The target is a YokE-like PH domain-containing protein from Furfurilactobacillus rossiae. Its binding site combines a largely hydrophobic helical patch with neighboring strands and loops, which offer both nonpolar side chains and hydrogen-bonding groups.

Target sequence: MNKMASSIQEIVNFKVAHGYSNKPNNFVQVMSLHDYHNLWITWLAILGTKNNIICFEDQGLVLIPSTFSGKIIGEPKLIPINQILGVEFKRRISTTLIHFSGENTGIDFVASNFTAVIPWQKSNLLHLGGNK

Starting design, a helical minibinder of 89 residues: SDDEGLSPEEREELRRWRLSVLANKLRLVRNAPDDEDSRIEAFVLMLEAVEVMKQQDPAMAKRLKALADAGDVPGFLEALSRWLAAASQ

Modelled complex:
């Protein structure tokens, strides 16, 4: 129960306990990259990357600190909906780039389109990409 | 977790599925053009491969992490490729 990704039910229970929805499919595991245009493939660059389960909630974007394999490891943070001006999905062969834009800023995430370690990732990402 | 409540046959099926995902991603990465998007794809594959290998072959996981730390992407992908080929026998 504690080796890989948190289950859908564990994530739903966590979200509800923090005042968010019981939706089972509004979240994906992502990495935030410091500068995805100049990505250097080294372990040291990887260690500077933050992993989150991000949840698309009525209140805004909820970021749950996670491992790369999708296990919850910390308390959620909320980016309120009124600070989000847009979201763009750019699907590649095995990853999707997700860009959130705000008034004077943006946040870039990378999500795996399919993964050996996170059973719910593929289905949830497809669901979210269709709900633009 | 992945192993809890699974029969030996179900655990082996999950193992084979995980390895097939890595093999598919490796093929995609090796056949992709050399551009920024392909480097991102390779980066994600390398992270995923290390996570899977921690459970399948901890010594290989350590070797793969060392290759990633050294920035040796071709060496990483070759080592992963050989391991996957051997595992499919």
């Amino acid at each position: 129960m504690n080796k890989m990704a948190s289950s859908i039910q564990e994530i739903v229970n966590f979200k509800v306990a923090h005042g968010y929805s019981n939706k089972p499919n509004n979240f994906v595991q992502v990495m935030s990259l410091h500068d995805y245009h100049n990505l250097w493939i080294t372990w040291l660059a990887i260690l500077g990357t933050k992993n989150n389960i991000i949840c698309f909630e009525d209140q805004g974007l909820v970021l749950i600190p996670s491992t790369f394999s999708g296990k919850i490891i910390g308390e959620p943070k909320l980016i309120p909906i009124n600070q989000i001006l847009g979201v763009e999905f750019k699907r590649r062969i095995s990853t999707t780039l997700i860009h959130f834009s705000g008034e004077n800023t943006g946040i870039d995430f990378v999500a795996s389109n399919f993964t050996a370690v996170i059973p719910w990732q593929k289905s949830n990402l497809l669901h979210l990409g269709g709900n633009k | 977790s992945d192993d809890e409540g699974l029969s030996p046959e179900e655990r082996e099926e999950l193992r084979r599925w995980r390895l097939s995902v890595l093999a598919n991603k490796l093929r995609l990465v090796r056949n992709a053009p050399d551009d920024e998007d392909s480097r991102i794809e390779a980066f994600v594959l390398m992270l995923e491969a290390v996570e899977v290998m921690k459970q399948q072959d901890p010594a290989m996981a350590k070797r793969l992490k060392a290759l990633a730390d050294a920035g040796d992407v071709p060496g990483f992908l070759e080592a992963l490729s050989r391991w996957l080929a051997a595992a499919s026998q």

All structures and binding changes described here are computational predictions, not experimental observations. Every substitution is in the binder, and each variant is built on and compared with the incumbent, the best design up to that point.

## Variant 1

Asp3His and Asn24Asp alter a loop and helix 1 at positions without steady target contact, while Val44Ile, in helix 2, replaces a residue resting against target Thr95. The variant ranks better and becomes the incumbent. Ile44 reaches target Met31 and Val110 as well as Thr95, whereas Asp24 only grazes target Phe114 and His3 makes no lasting contact. Fuller hydrophobic packing is a plausible reason, although the substitutions are not tested separately.

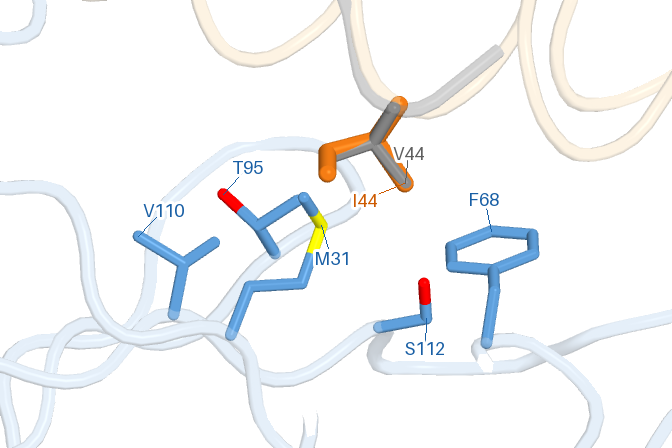
Val44Ile near target Met31, Thr95 and Val110, with the old side chain gray, the new one orange and target residues blue. Dashes in these pictures mark polar contacts in a single prediction; the description keeps to bonds found in a majority of the models.

## Variant 2

Lys25Gln replaces a helix 1 lysine that lies against target Phe114 and hydrogen-bonds to its backbone. This ranks far worse, and no reliable pose emerges. Glutamine is shorter and uncharged, so it probably cannot reproduce the lysine's combination of packing and hydrogen bonding.

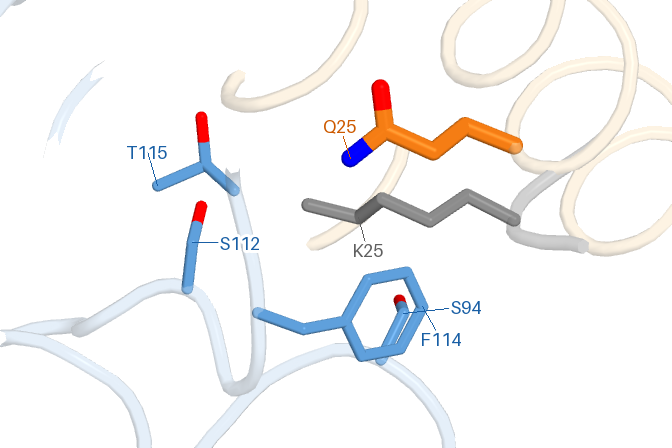
Lys25Gln near target Ser112, Phe114 and Thr115.

## Variant 3

Glu41Thr shortens a helix 2 residue that contacts target Ser94 and Thr95, hydrogen-bonding to their side chains and backbone. The result ranks far better and is carried forward. Thr41 sits against target Ser94, and the pose shifts: binder Leu22 meets target Ala116 and binder Lys25 gains a hydrogen bond to target Ser112, while binder Ile40 and Phe43 give up some packing. A compact, neutral residue may let the binder settle more favorably, outweighing the lost hydrogen bonds.

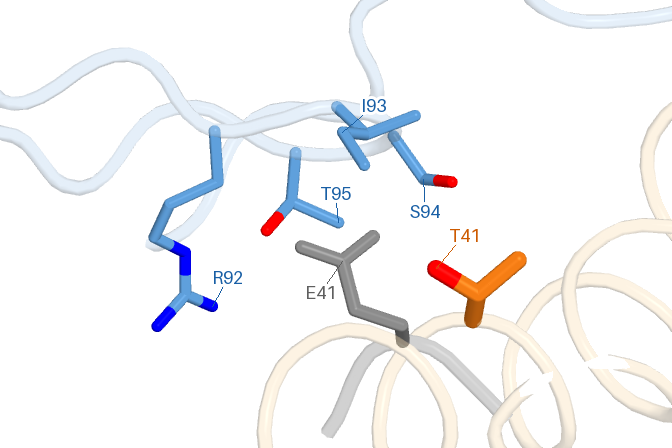
Glu41Thr beside target Arg92, Ile93, Ser94 and Thr95.

## Variant 4

Leu47Gln puts a polar side chain where helix 2 touches target Phe68. The ranking is essentially unchanged, and the incumbent stays. Gln47 also leans on that ring, suggesting that this contact does not require a fully nonpolar residue.

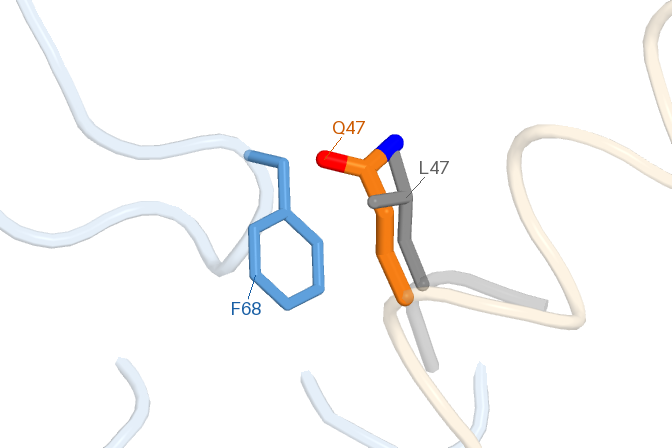
Leu47Gln beside target Phe68.

## Variant 5

Leu22Trp enlarges a helix 1 residue in contact with target Ala116. It ranks far worse. Trp22 keeps that contact, but binder Glu48 loses its hydrogen bond to the backbone of target Ala116, and binder His3 and Arg18 leave target Met1 and Met4, respectively. Despite new contacts along helix 2, the bulky indole probably disturbs the fit around this target loop.

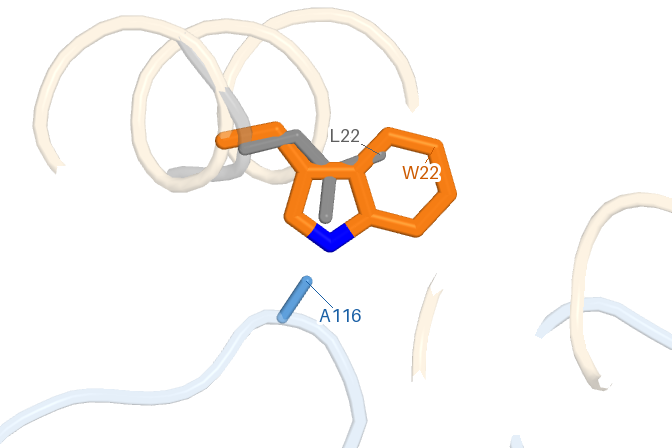
Leu22Trp beside target Ala116, with the old binder superimposed on the new pose.

## Variant 6

Glu4Leu, Ile44Leu and Glu48Gln are combined. Loop residue Glu4 has no steady target contact, and Ile44 now touches target Met31 and Ser112. Glu48, in helix 2, packs against target Thr115 and Val117 and hydrogen-bonds to Thr115 and the Ala116 backbone. The combination ranks far worse, with no dependable pose. Weaker hydrogen bonding by a neutral amide at 48 could be responsible, as could the altered branching at 44.

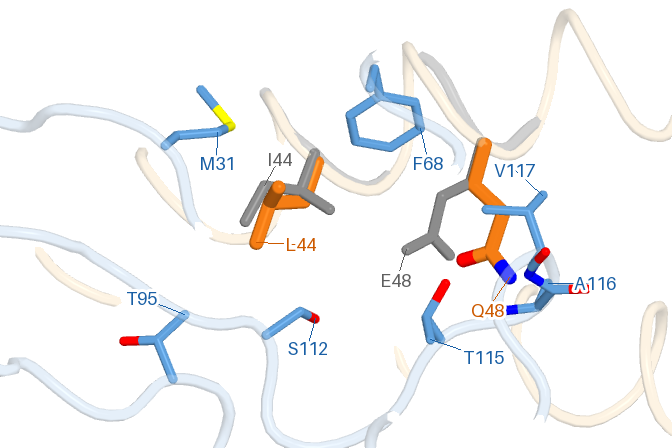
Glu48Gln and Ile44Leu, overlaid on the earlier pose, near target Met31, Ser112, Thr115 and Ala116.

## Variant 7

Leu22Glu introduces a charge at the contact with target Ala116, and Val52Ala trims a helix 2 residue that only brushes target Met4, Ala116 and Val117. Together they rank far worse, and the binder cannot be placed with confidence. A carboxylate may suit this nonpolar contact poorly, though an effect of the smaller residue at 52 cannot be excluded.

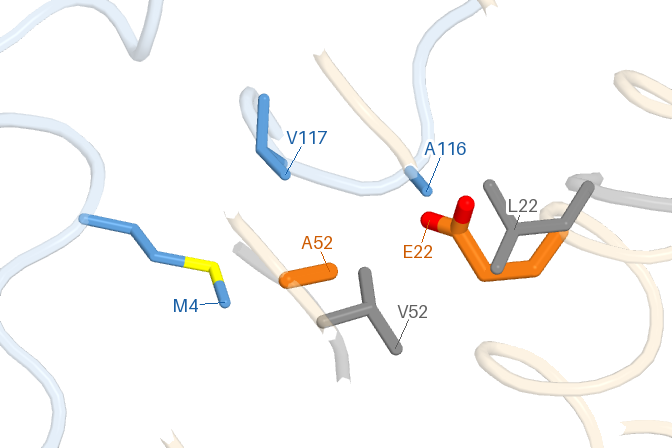
Leu22Glu and Val52Ala, overlaid on the earlier pose, near target Met4, Ala116 and Val117.

## Variant 8

Lys25Leu, Asp37Glu and Glu48Asn alter three polar positions. Lys25 hydrogen-bonds to target Ser112 and Phe114, and Glu48 to target Thr115 and Ala116. Asp37, in helix 2, forms a salt bridge with target Arg92 and hydrogen-bonds to the target backbone from Ile93 to Thr95. This variant ranks far worse and lacks a reliable pose. Leucine's side chain cannot hydrogen-bond, and the other substitutions change the reach of polar groups, so any of them could contribute.

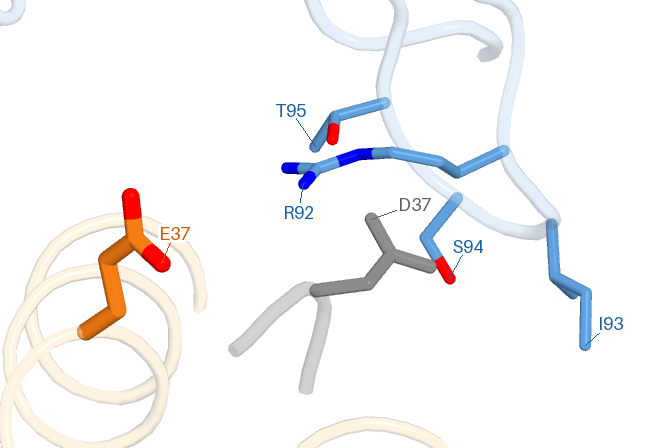
Asp37Glu, overlaid on the earlier pose, beside target Arg92, Ile93, Ser94 and Thr95.

## Variant 9

Glu48Leu, made alone, replaces the carboxylate that hydrogen-bonds to target Thr115 and Ala116 with a hydrophobic group. The design ranks far worse, and its placement is uncertain. Leucine could in principle pack against target Val117, but it would leave the loop's hydrogen-bond donors without their partner, a likely cause of the drop.

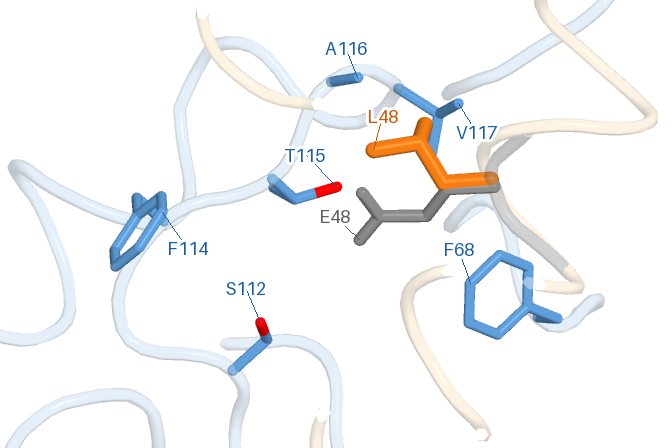
Glu48Leu, overlaid on the earlier pose, near target Thr115, Ala116 and Val117.

## Variant 10

Lys25Gly removes the side chain that engages target Ser112 and Phe114, and Ile44Leu reshapes the one touching target Met31 and Ser112. The pair ranks far worse. In a shifted pose, Leu44 retains both partners, but Gly25 has no steady contact and binder Ile40 leaves target Val110. Loss of the lysine is the likelier cause, given variant 2, and glycine may also destabilize helix 1.

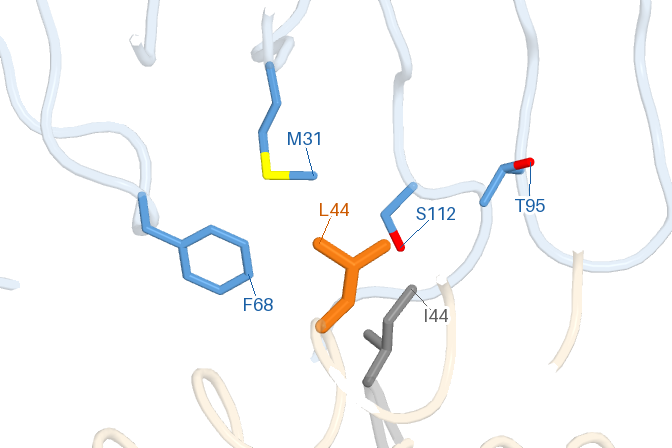
Ile44Leu near target Met31, Phe68, Thr95 and Ser112.

## Variant 11

Phe43Gly removes a helix 2 ring that rests on target Met31, while Ala68Arg lengthens a helix 3 residue with no steady target contact. The variant ranks better and replaces the incumbent. Gly43 lies only lightly against target Trp43, Ile46 and Leu47. Binder Arg68 and Leu47 both reach target Leu47, binder Val73 meets target Trp43, and binder Thr41 hydrogen-bonds to target Ser94. Removing the ring may let the target's helical patch approach more closely, but neither substitution can be credited alone.

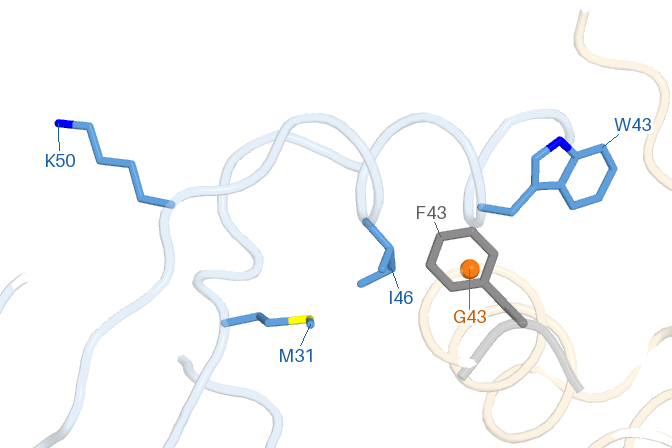
Phe43Gly near target Met31, Trp43, Ile46 and Lys50.

## Variant 12

His3Glu changes a loop residue that has no steady contact in the incumbent, and Thr41Asp replaces the threonine hydrogen-bonded to target Ser94. This ranks worse. Glu3 touches target Met4, but Asp41 only skims target Ser94 and Thr95. Binder Asp37 loses its hydrogen bonds to the backbone of target Ile93 and Ser94, and binder Lys25 its bond to target Ser112. A carboxylate at 41 may interfere with nearby Asp37, consistent with variant 3, although His3Glu could contribute.

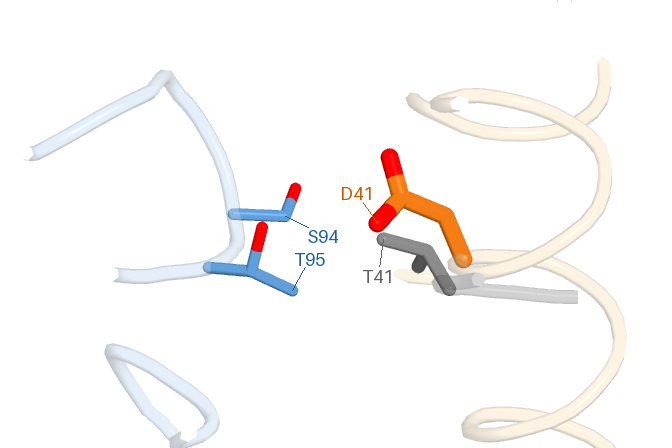
Thr41Asp beside target Ser94 and Thr95.

## Variant 13

Gln55Asp shortens a helix 2 residue lying against target Met1 and Met4. The variant ranks about level with the incumbent, which is retained. Asp55 makes no steady contact, implying that this packing against the target's N-terminus adds little.

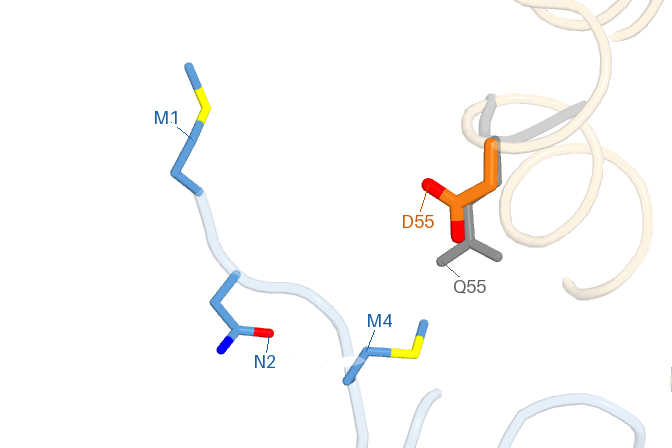
Gln55Asp near target Met1, Asn2 and Met4.

## Variant 14

Glu48Met offers a flexible, unbranched side chain in place of the glutamate that engages target Thr115, Ala116 and Val117. It ranks far worse, without a trustworthy pose. Methionine has similar reach but is a poor hydrogen-bond acceptor, so length and packing alone appear insufficient.

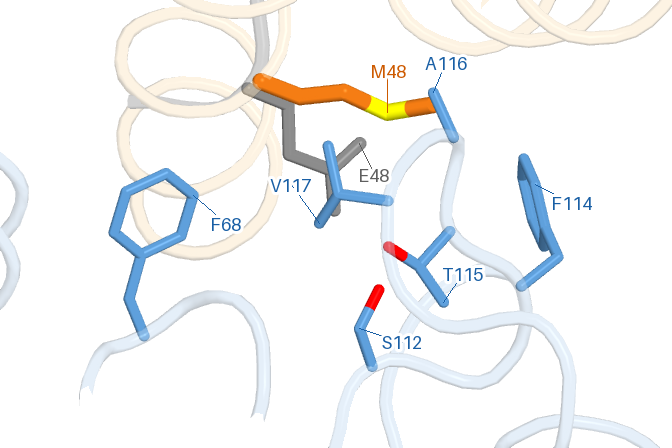
Glu48Met, overlaid on the earlier pose, near target Thr115, Ala116 and Val117.

## Variant 15

Ile40Glu, Ile44Leu and Val52Ala all fall in helix 2. Ile40 nestles against target Tyr36, Ile46 and Val110, Ile44 touches target Met31 and Ser112, and Val52 grazes target Met4, Ala116 and Val117. The set ranks far worse, and no clear pose results. Placing a charge among the hydrophobic neighbors of position 40 is a likely penalty, though the other substitutions also appear in earlier variants that rank far worse.

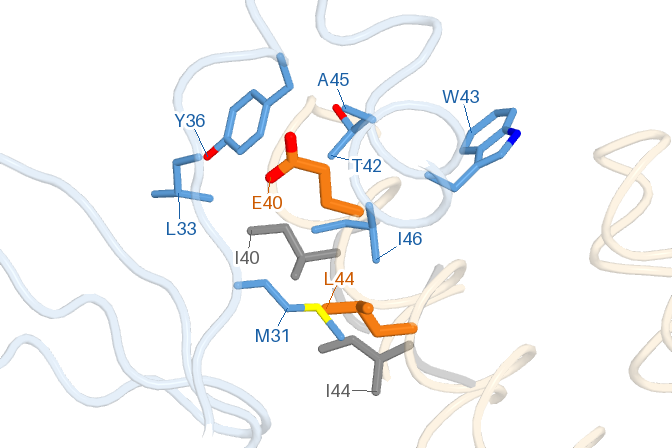
Ile40Glu and Ile44Leu, overlaid on the earlier pose, near target Met31, Tyr36 and Ile46.

## Variant 16

Val21His changes a helix 1 residue packed against target Phe114, Thr115 and Ala116, and Leu47Met changes one touching target Leu47 and Phe68. The ranking hardly moves, so the incumbent stands. His21 keeps the same partners, while Met47 retains only target Phe68. Both positions seem to tolerate some variation, unless the two effects cancel.

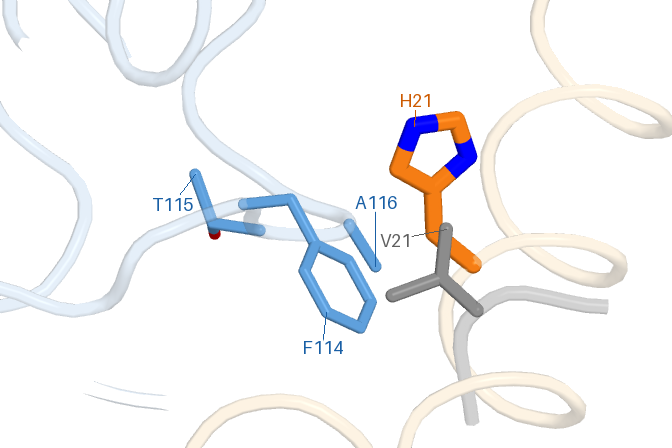
Val21His beside target Phe114, Thr115 and Ala116.

## Final design and target preferences

The best design is variant 11, which carries Asp3His, Asn24Asp, Glu41Thr, Phe43Gly, Val44Ile and Ala68Arg. It ranks far better than the starting design, and its interface is predicted with confidence.

Final sequence: SDHEGLSPEEREELRRWRLSVLADKLRLVRNAPDDEDSRITAGILMLEAVEVMKQQDPAMAKRLKALRDAGDVPGFLEALSRWLAAASQ

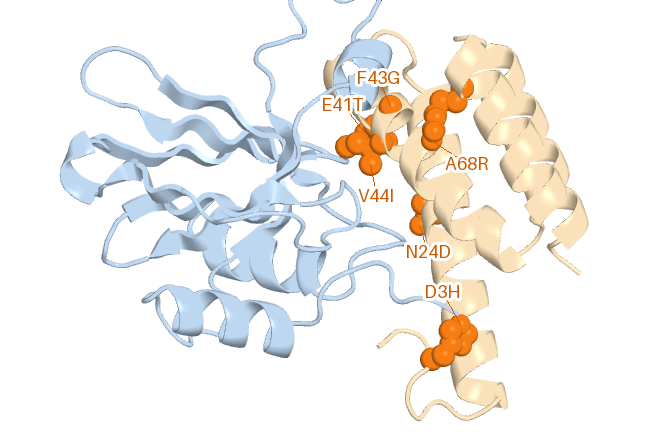
The final complex, with the target pale blue, the binder pale orange and side chains that differ from the start as orange spheres.

The predictions favor polar anchors around a hydrophobic center. The target segment from Ser112 to Val117 is best served by binder Lys25 and Glu48, whose long, charged side chains both pack and hydrogen-bond. Every variant replacing either ranks far worse, including single substitutions. Target Arg92 to Thr95 pairs with binder Asp37, never varied alone, and favors a small, neutral threonine at binder position 41.

Between these anchors, the models favor isoleucine at binder positions 40 and 44, facing target Val110 and Met31, and a mid-sized nonpolar leucine at 22, facing target Ala116. Glycine at binder position 43 together with arginine at 68 suits the target's helical patch. Binder positions 47 and 55, and probably 21, are more permissive.

The predictions disfavor hydrophobic replacements for Glu48, shortening of Lys25, tryptophan at 22 and an acidic residue at 41. Glutamate at 22 or 40, leucine at 44 and alanine at 52 also look best avoided, though that evidence comes only from combined substitutions.